The target is a recombinase family protein from Frankia, possibly a single domain of it. Its site consists of two helices and their adjoining loops, a largely nonpolar surface bordered by charged and polar residues.

Target sequence: MSTKPEAYGYISVEGEDEAEIDRLQNMVTLHALAEGLSLEETYVDRNIPIAQVSGRPALATVLALVNEGEGVYVIVPNLDAMSKASGVRRAIALEISQAGGHLQIASGEASNHLPLRQPGTSYAVPLLRDSAG

Starting minibinder, 91 residues: GIIERFMAEIKRLRRLLAKRPVRGLRTLKRILRKKKRLRRGIRRRKAKHPSDAMEEASAQIEFLVWLIGLRVEWAEARARRMRAQGRKPPA

Modelled complex:
Amino acid sequence: MSTKPEAYGYISVEGEDEAEIDRLQNMVTLHALAEGLSLEETYVDRNIPIAQVSGRPALATVLALVNEGEGVYVIVPNLDAMSKASGVRRAIALEISQAGGHLQIASGEASNHLPLRQPGTSYAVPLLRDSAG
Amino acid sequence: GIIERFMAEIKRLRRLLAKRPVRGLRTLKRILRKKKRLRRGIRRRKAKHPSDAMEEASAQIEFLVWLIGLRVEWAEARARRMRAQGRKPPA
Repeated sequence: MSTKPEAYGYISVEGEDEAEIDRLQNMVTLHALAEGLSLEETYVDRNIPIAQVSGRPALATVLALVNEGEGVYVIVPNLDAMSKASGVRRAIALEISQAGGHLQIASGEASNHLPLRQPGTSYAVPLLRDSAG
Repeated sequence: GIIERFMAEIKRLRRLLAKRPVRGLRTLKRILRKKKRLRRGIRRRKAKHPSDAMEEASAQIEFLVWLIGLRVEWAEARARRMRAQGRKPPA
């Protein structure tokens, strides 16, 4: 029954707004379904203020899963739910990619989000999938 | 200026992590110690002279130091498993 690639969700929030977390988790679940991924679990880091980007036990768990597995997918609902700091988002993406994993953003097509990365900045993230449109 | 120096060091660290994904435990611990010093310097300067650029630099180094710590933990776990199997872990 495991014909779909293994995936894990990741969400980071500054507080403990459970309704917002539930909404973000739904975005991850819908993305996994649309992309044909087997979503095993969604991990959430709560109480991560924008100025504090370390001490993320859920992210540590996800990165460990990616490091120990092969071709593991990581789904974040949007860039802010990963981190509000562009350099941290880039570092997470690179760590996943170097471990052979795949980072996917469930919805940049809410599309009215402010651009959070600098124009012309490129990193090898397979974000340009037709199913995201 | 000082922000440019911090960003240069952050860039070097990011390239190190990307180009050398398999590192021995001793080397990772040495890198971690050096980068913790950079983190302390950035924390002090941010406290005295806050700015958007300092916030970004601080966020990046805080996260990268934490990432290196994770790699140390993973390398320690690998070394324990290899010793239990009678094998010698990478330096």

Every structure here is computed, and every statement about binding rests on a prediction rather than a measurement. The starting binder engages mainly through its third helix, from E56 to W74, while R14 reaches the target from its first helix. Each step mutates the best design so far and is compared with it.

Step 1 combines F63→K and L67→K, which are predicted to weaken binding greatly. Binder F63 rests among target V53, L59, V88, A91 and I92, and binder L67 lies against target E95. The variant cannot be placed reliably. Burying a charge in that nonpolar patch is a likely cause, although the two mutations are not separated.

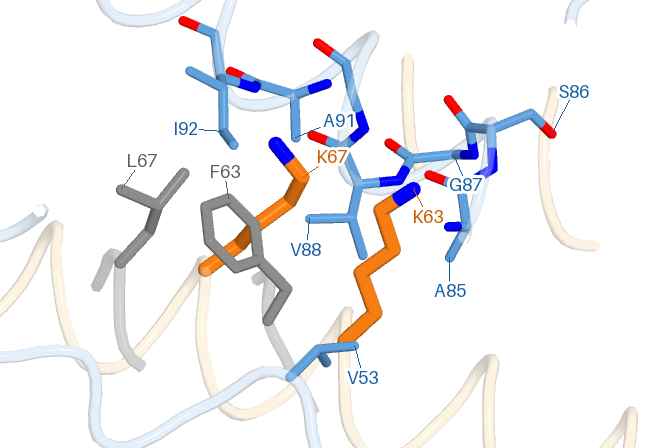
F63→K and L67→K overlaid on the earlier pose near target V53, V88 and I92, with old side chains gray, new ones orange and target residues blue. Here and below, any dashes link polar atoms that lie close in one sampled model; a bond that most other predictions lack is treated as absent in the text.

In step 2, E56→R is expected to hurt. Binder E56 hydrogen bonds to target S86 and the backbone of G87, whereas arginine finds no lasting partner. A carboxylate suits the exposed backbone amides at the start of a helix, and a positive side chain probably cannot fill that role.

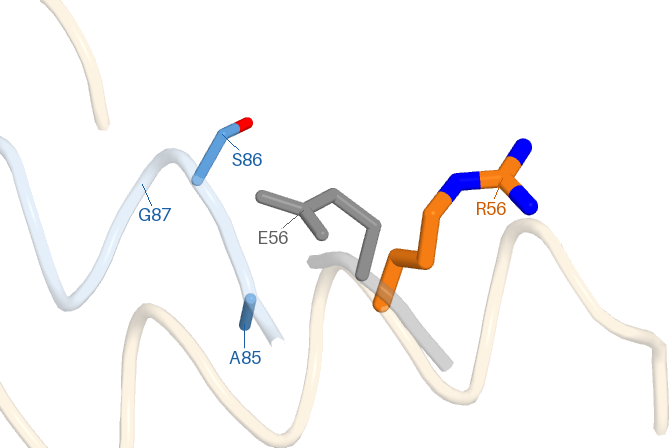
E56→R beside target A85, S86 and G87.

Step 3 pairs R14→Q with F63→N and is predicted to be very harmful. Binder R14 had touched target L94, close to the like charge of R90, and binder F63 had covered the nonpolar patch. No dependable pose remains. A small, polar asparagine seems poorly suited to that patch, but either mutation may contribute.

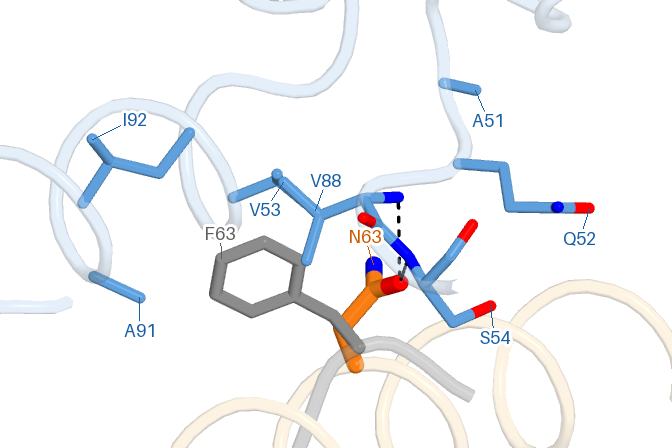
F63→N among target V53, V88, A91 and I92.

R14→D, in step 4, is predicted to be harmless but no improvement, and it is not kept. Aspartate removes the positive charge near target R90 and only grazes L94. As the pose shifts, the backbone of binder L17 hydrogen bonds to target Q98, binder L67 meets target A91, and binder W66 leaves target S54. These changes may roughly cancel.

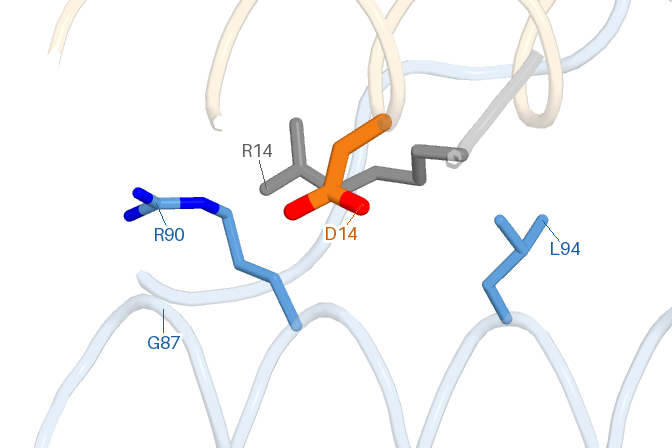
R14→D near target G87, R90 and L94.

Step 5 introduces P21→R and W66→F, which together are predicted to impair binding. Position 21, in the binder's second helix, has no persistent target contact in either form. Binder W66 spans target S54, G55, R56, L59 and A60, of which phenylalanine retains only G55. The smaller ring plausibly explains the decline, despite a new hydrogen bond from the backbone of binder A18 to target Q98, though an effect of P21→R cannot be excluded.

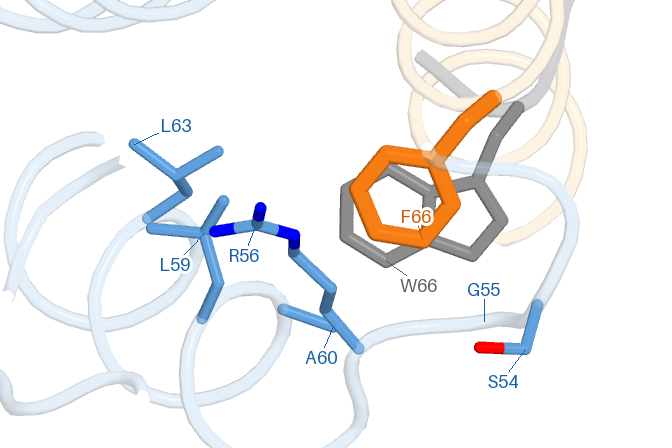
W66→F against target S54, G55, R56, L59 and A60.

In step 6, Q60→K is expected to hurt badly. Binder Q60 lies against target G87, and with lysine the complex has no trustworthy arrangement. Glycine lets a neighboring helix approach closely, so this spot may be a poor home for a charged group, especially with target R90 nearby.

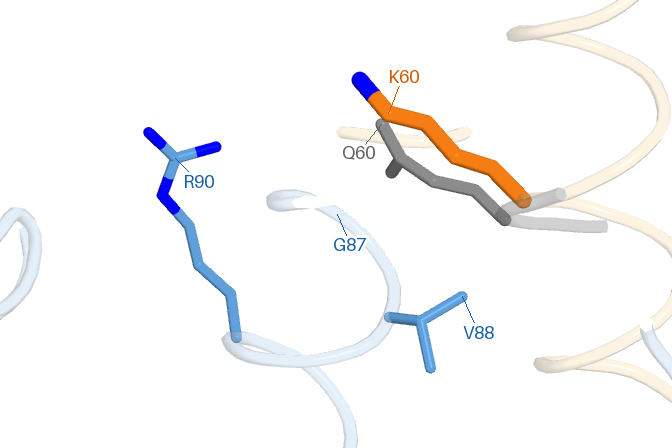
Q60→K near target G87, V88 and R90.

Step 7 tries Q60→R, which is also predicted to impair binding severely. The contact with target G87 gives way to a close approach to target R90. New packing of binder A18 on target L94 and binder L67 on target A91 does not compensate. Charge repulsion would account for both substitutions at this position.

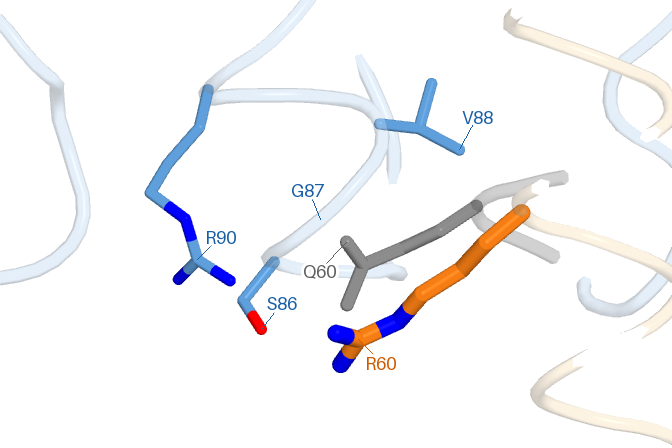
Q60→R beside target S86, G87 and R90.

Step 8 makes F6→S and K11→V in the binder's first helix, and the pair is expected to help. Neither position contacts the target consistently, before or after. Elsewhere, binder R14 now leans on target R90 and binder A18 on target L94, suggesting an indirect effect on how the helix sits. This step cannot apportion the credit, and both mutations are carried forward.

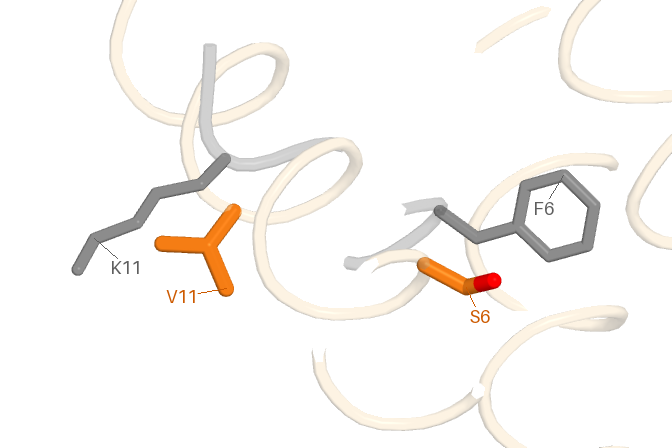
F6→S and K11→V, with no target residue near enough to be drawn.

E56→M, in step 9, is predicted to weaken binding sharply. In the best design so far, binder E56 touches target A85 and hydrogen bonds to the backbone of G87. Methionine rests against target I50 and A85 but loses that bond, and gains elsewhere, including hydrogen bonds to target Q98, do not make up for it. As with arginine, the missing carboxylate is the likely problem.

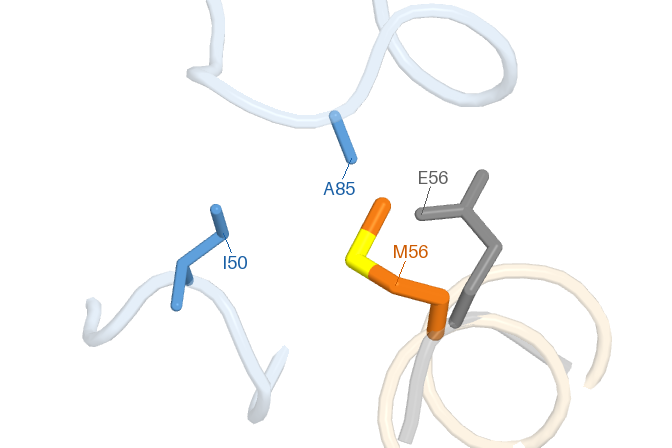
E56→M near target I50 and A85, with the old binder overlaid on the new pose.

In step 10, W66→Q is predicted to be very harmful. The binder's tryptophan had stretched from the target's S54 loop to L59 and A60 on the adjoining helix, and the variant has no reliable placement. Glutamine can hydrogen bond, but it presumably lacks the broad, flat surface that this region needs.

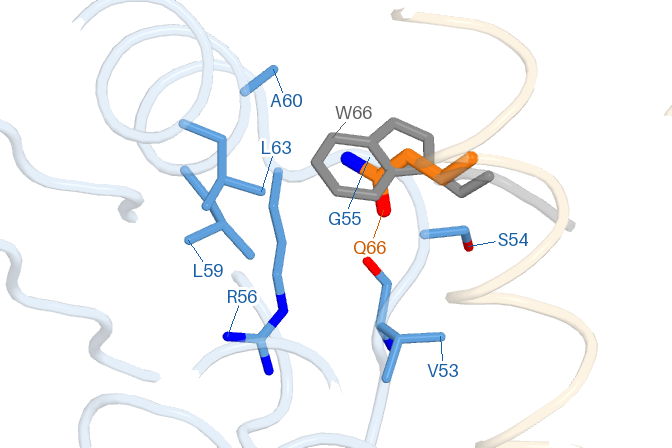
W66→Q beside target S54, G55, R56, L59 and A60.

Step 11 combines E56→F with F63→E and is expected to hurt greatly. One mutation removes the hydrogen bond partner of the target's G87 backbone, and the other puts a charge where a ring had met target V53, V88, A91 and I92. The pose becomes uncertain, and either change could be responsible.

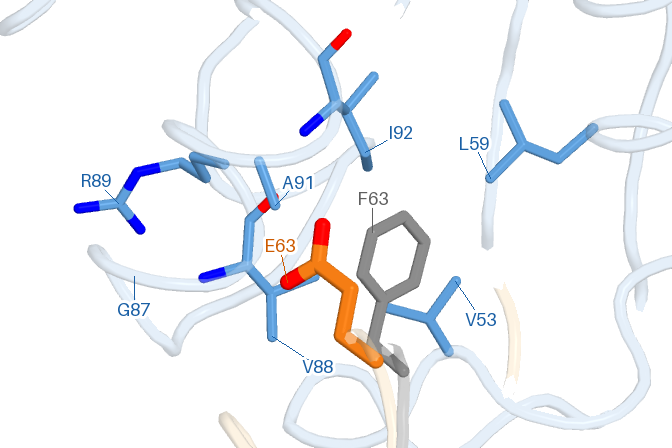
F63→E overlaid on the earlier pose among target V53, V88, A91 and I92.

For W74→S, step 12, binding is predicted to weaken greatly. Binder W74 covers target L63, A64 and N67, while serine keeps no regular contact. The pose shifts, separating binder R14, F63 and W66 from their packing partners R90, V53 and S54 on the target, respectively. The large ring therefore appears to help seat the whole binder.

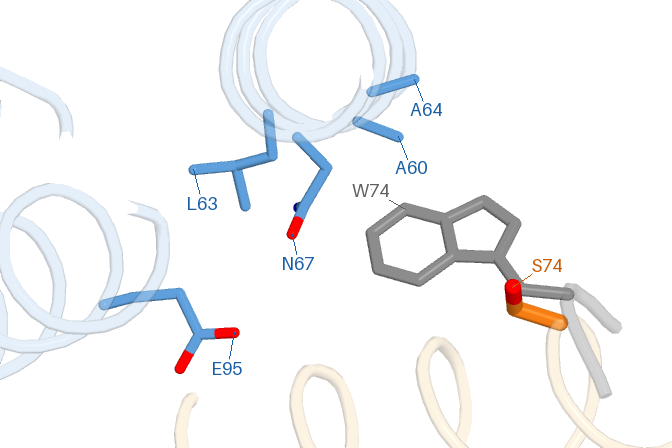
W74→S opposite target L63, A64 and N67.

Step 13, I68→L, is predicted to improve binding and is carried forward. Neither side chain at this position in the binder's third helix has a stable target contact, and the packing that binder R14 and A18 gained in step 8 disappears. The contacts do not explain the benefit, although leucine's greater preference for helices might play a part.

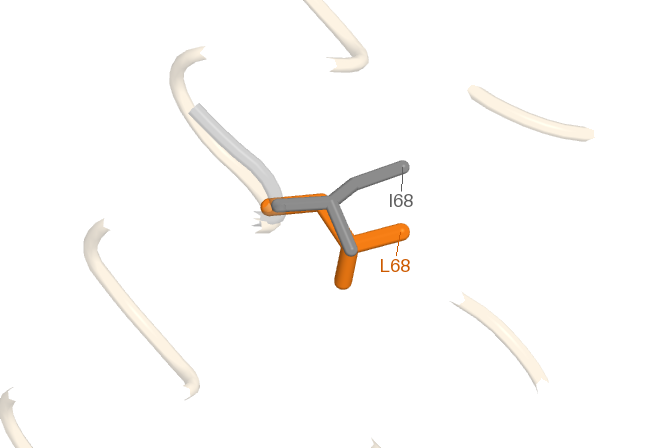
I68→L, with no target residue within drawing range.

In step 14, the reversion V11→K is predicted to leave binding about the same, so V11 stays. Neither residue engages the target steadily. Because lysine returns without evident cost, F6→S is the likelier source of the gain in step 8, with the caveat that the binder now also carries L68.

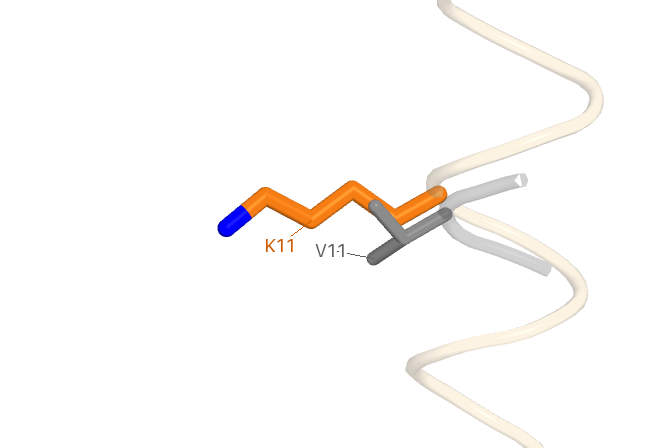
V11→K, with no target residue close enough to appear.

Step 15 joins A59→L and W66→T, which are predicted to impair binding severely. Binder A59 only brushes target V53, A85 and V88, while binder W66 lies across the target's loop and helix from S54 to A60. No credible pose emerges. Threonine probably covers too little of that surface, and leucine may crowd a narrow space, but their effects cannot be told apart.

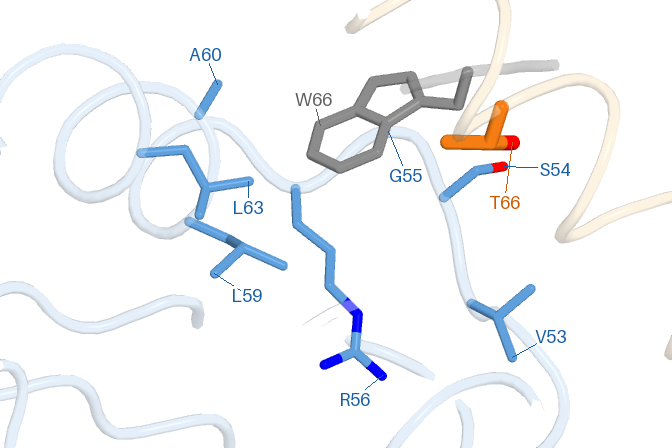
W66→T overlaid on the earlier pose near target S54, R56, L59 and A60.

F63→L, in step 16, is expected to hurt badly. Binder F63 had fitted among target V53, L59, V88, A91 and I92, and the leucine variant cannot be positioned with confidence. This isolates position 63 and suggests that nonpolar character is not enough: the patch seems to need the size and shape of the aromatic ring.

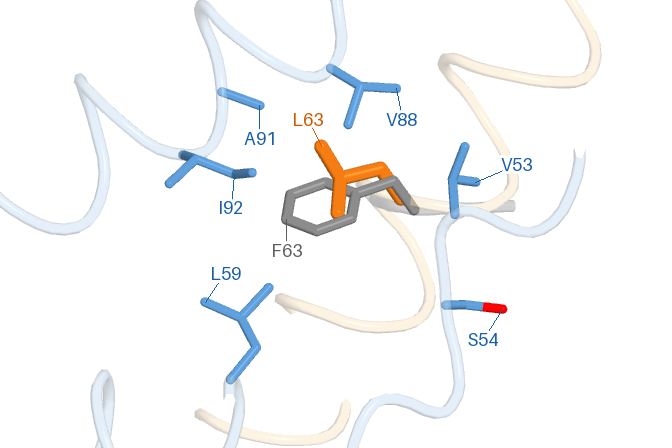
F63→L overlaid on the earlier pose among target V53, L59, V88 and I92.

In step 17, R71→H is predicted to strengthen binding greatly, and it is kept. The salt bridge from binder R71 to target E95 becomes a hydrogen bond from histidine, and the pose shifts. Binder I3 now lies against target G87 and A91, and binder E4 forms a salt bridge with target R90. Binder R14 no longer sits near that arginine, while binder W66 gives up target G55. The shorter side chain may let the first helix settle where its charges match the target better.

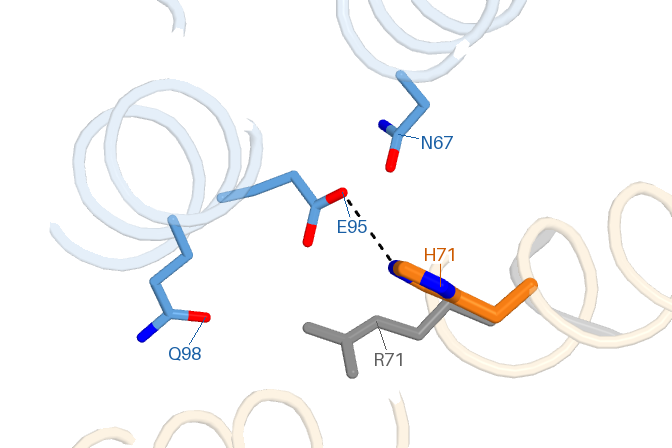
R71→H near target N67, E95 and Q98.

The best design overall carries F6→S, K11→V, I68→L and R71→H. It is predicted to bind far better than the start, and its interface is modelled with confidence.

Final sequence: GIIERSMAEIVRLRRLLAKRPVRGLRTLKRILRKKKRLRRGIRRRKAKHPSDAMEEASAQIEFLVWLLGLHVEWAEARARRMRAQGRKPPA

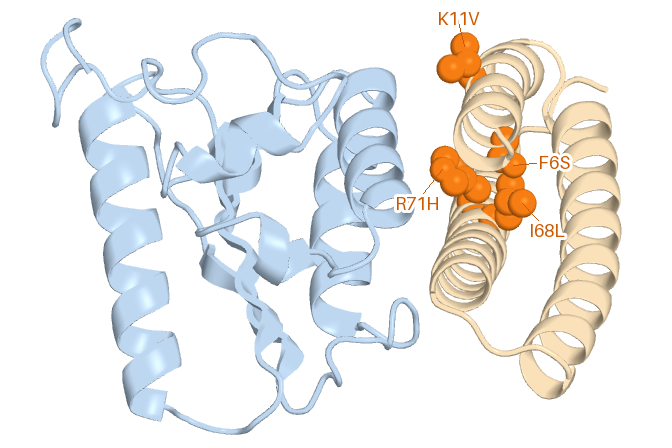
The whole final complex, with the target pale blue, the binder pale orange and side chains that differ from the start as orange spheres.

The predictions favor a binder helix with large aromatic side chains along one face: F63 in the patch formed by target V53, V88, A91 and I92, W66 across target S54, R56, L59, A60 and L63, and W74 over target L63, A64 and N67. They also favor glutamate at binder position 56, hydrogen bonding to target S86 and G87, neutral glutamine at binder position 60, and histidine rather than arginine at binder position 71, facing target E95.

Around this core, the final model pairs opposite charges: binder E4 with target R90, binder R14 with target E95, and binder R78 with target E68. Binder I3, M7 and V11 add nonpolar packing along the target helix from G87 to Q98, although most of these outer positions are never mutated. The predictions argue against shrinking the aromatic residues or making them polar, replacing the binder's E56, or placing a positive charge at binder position 60 beside target R90.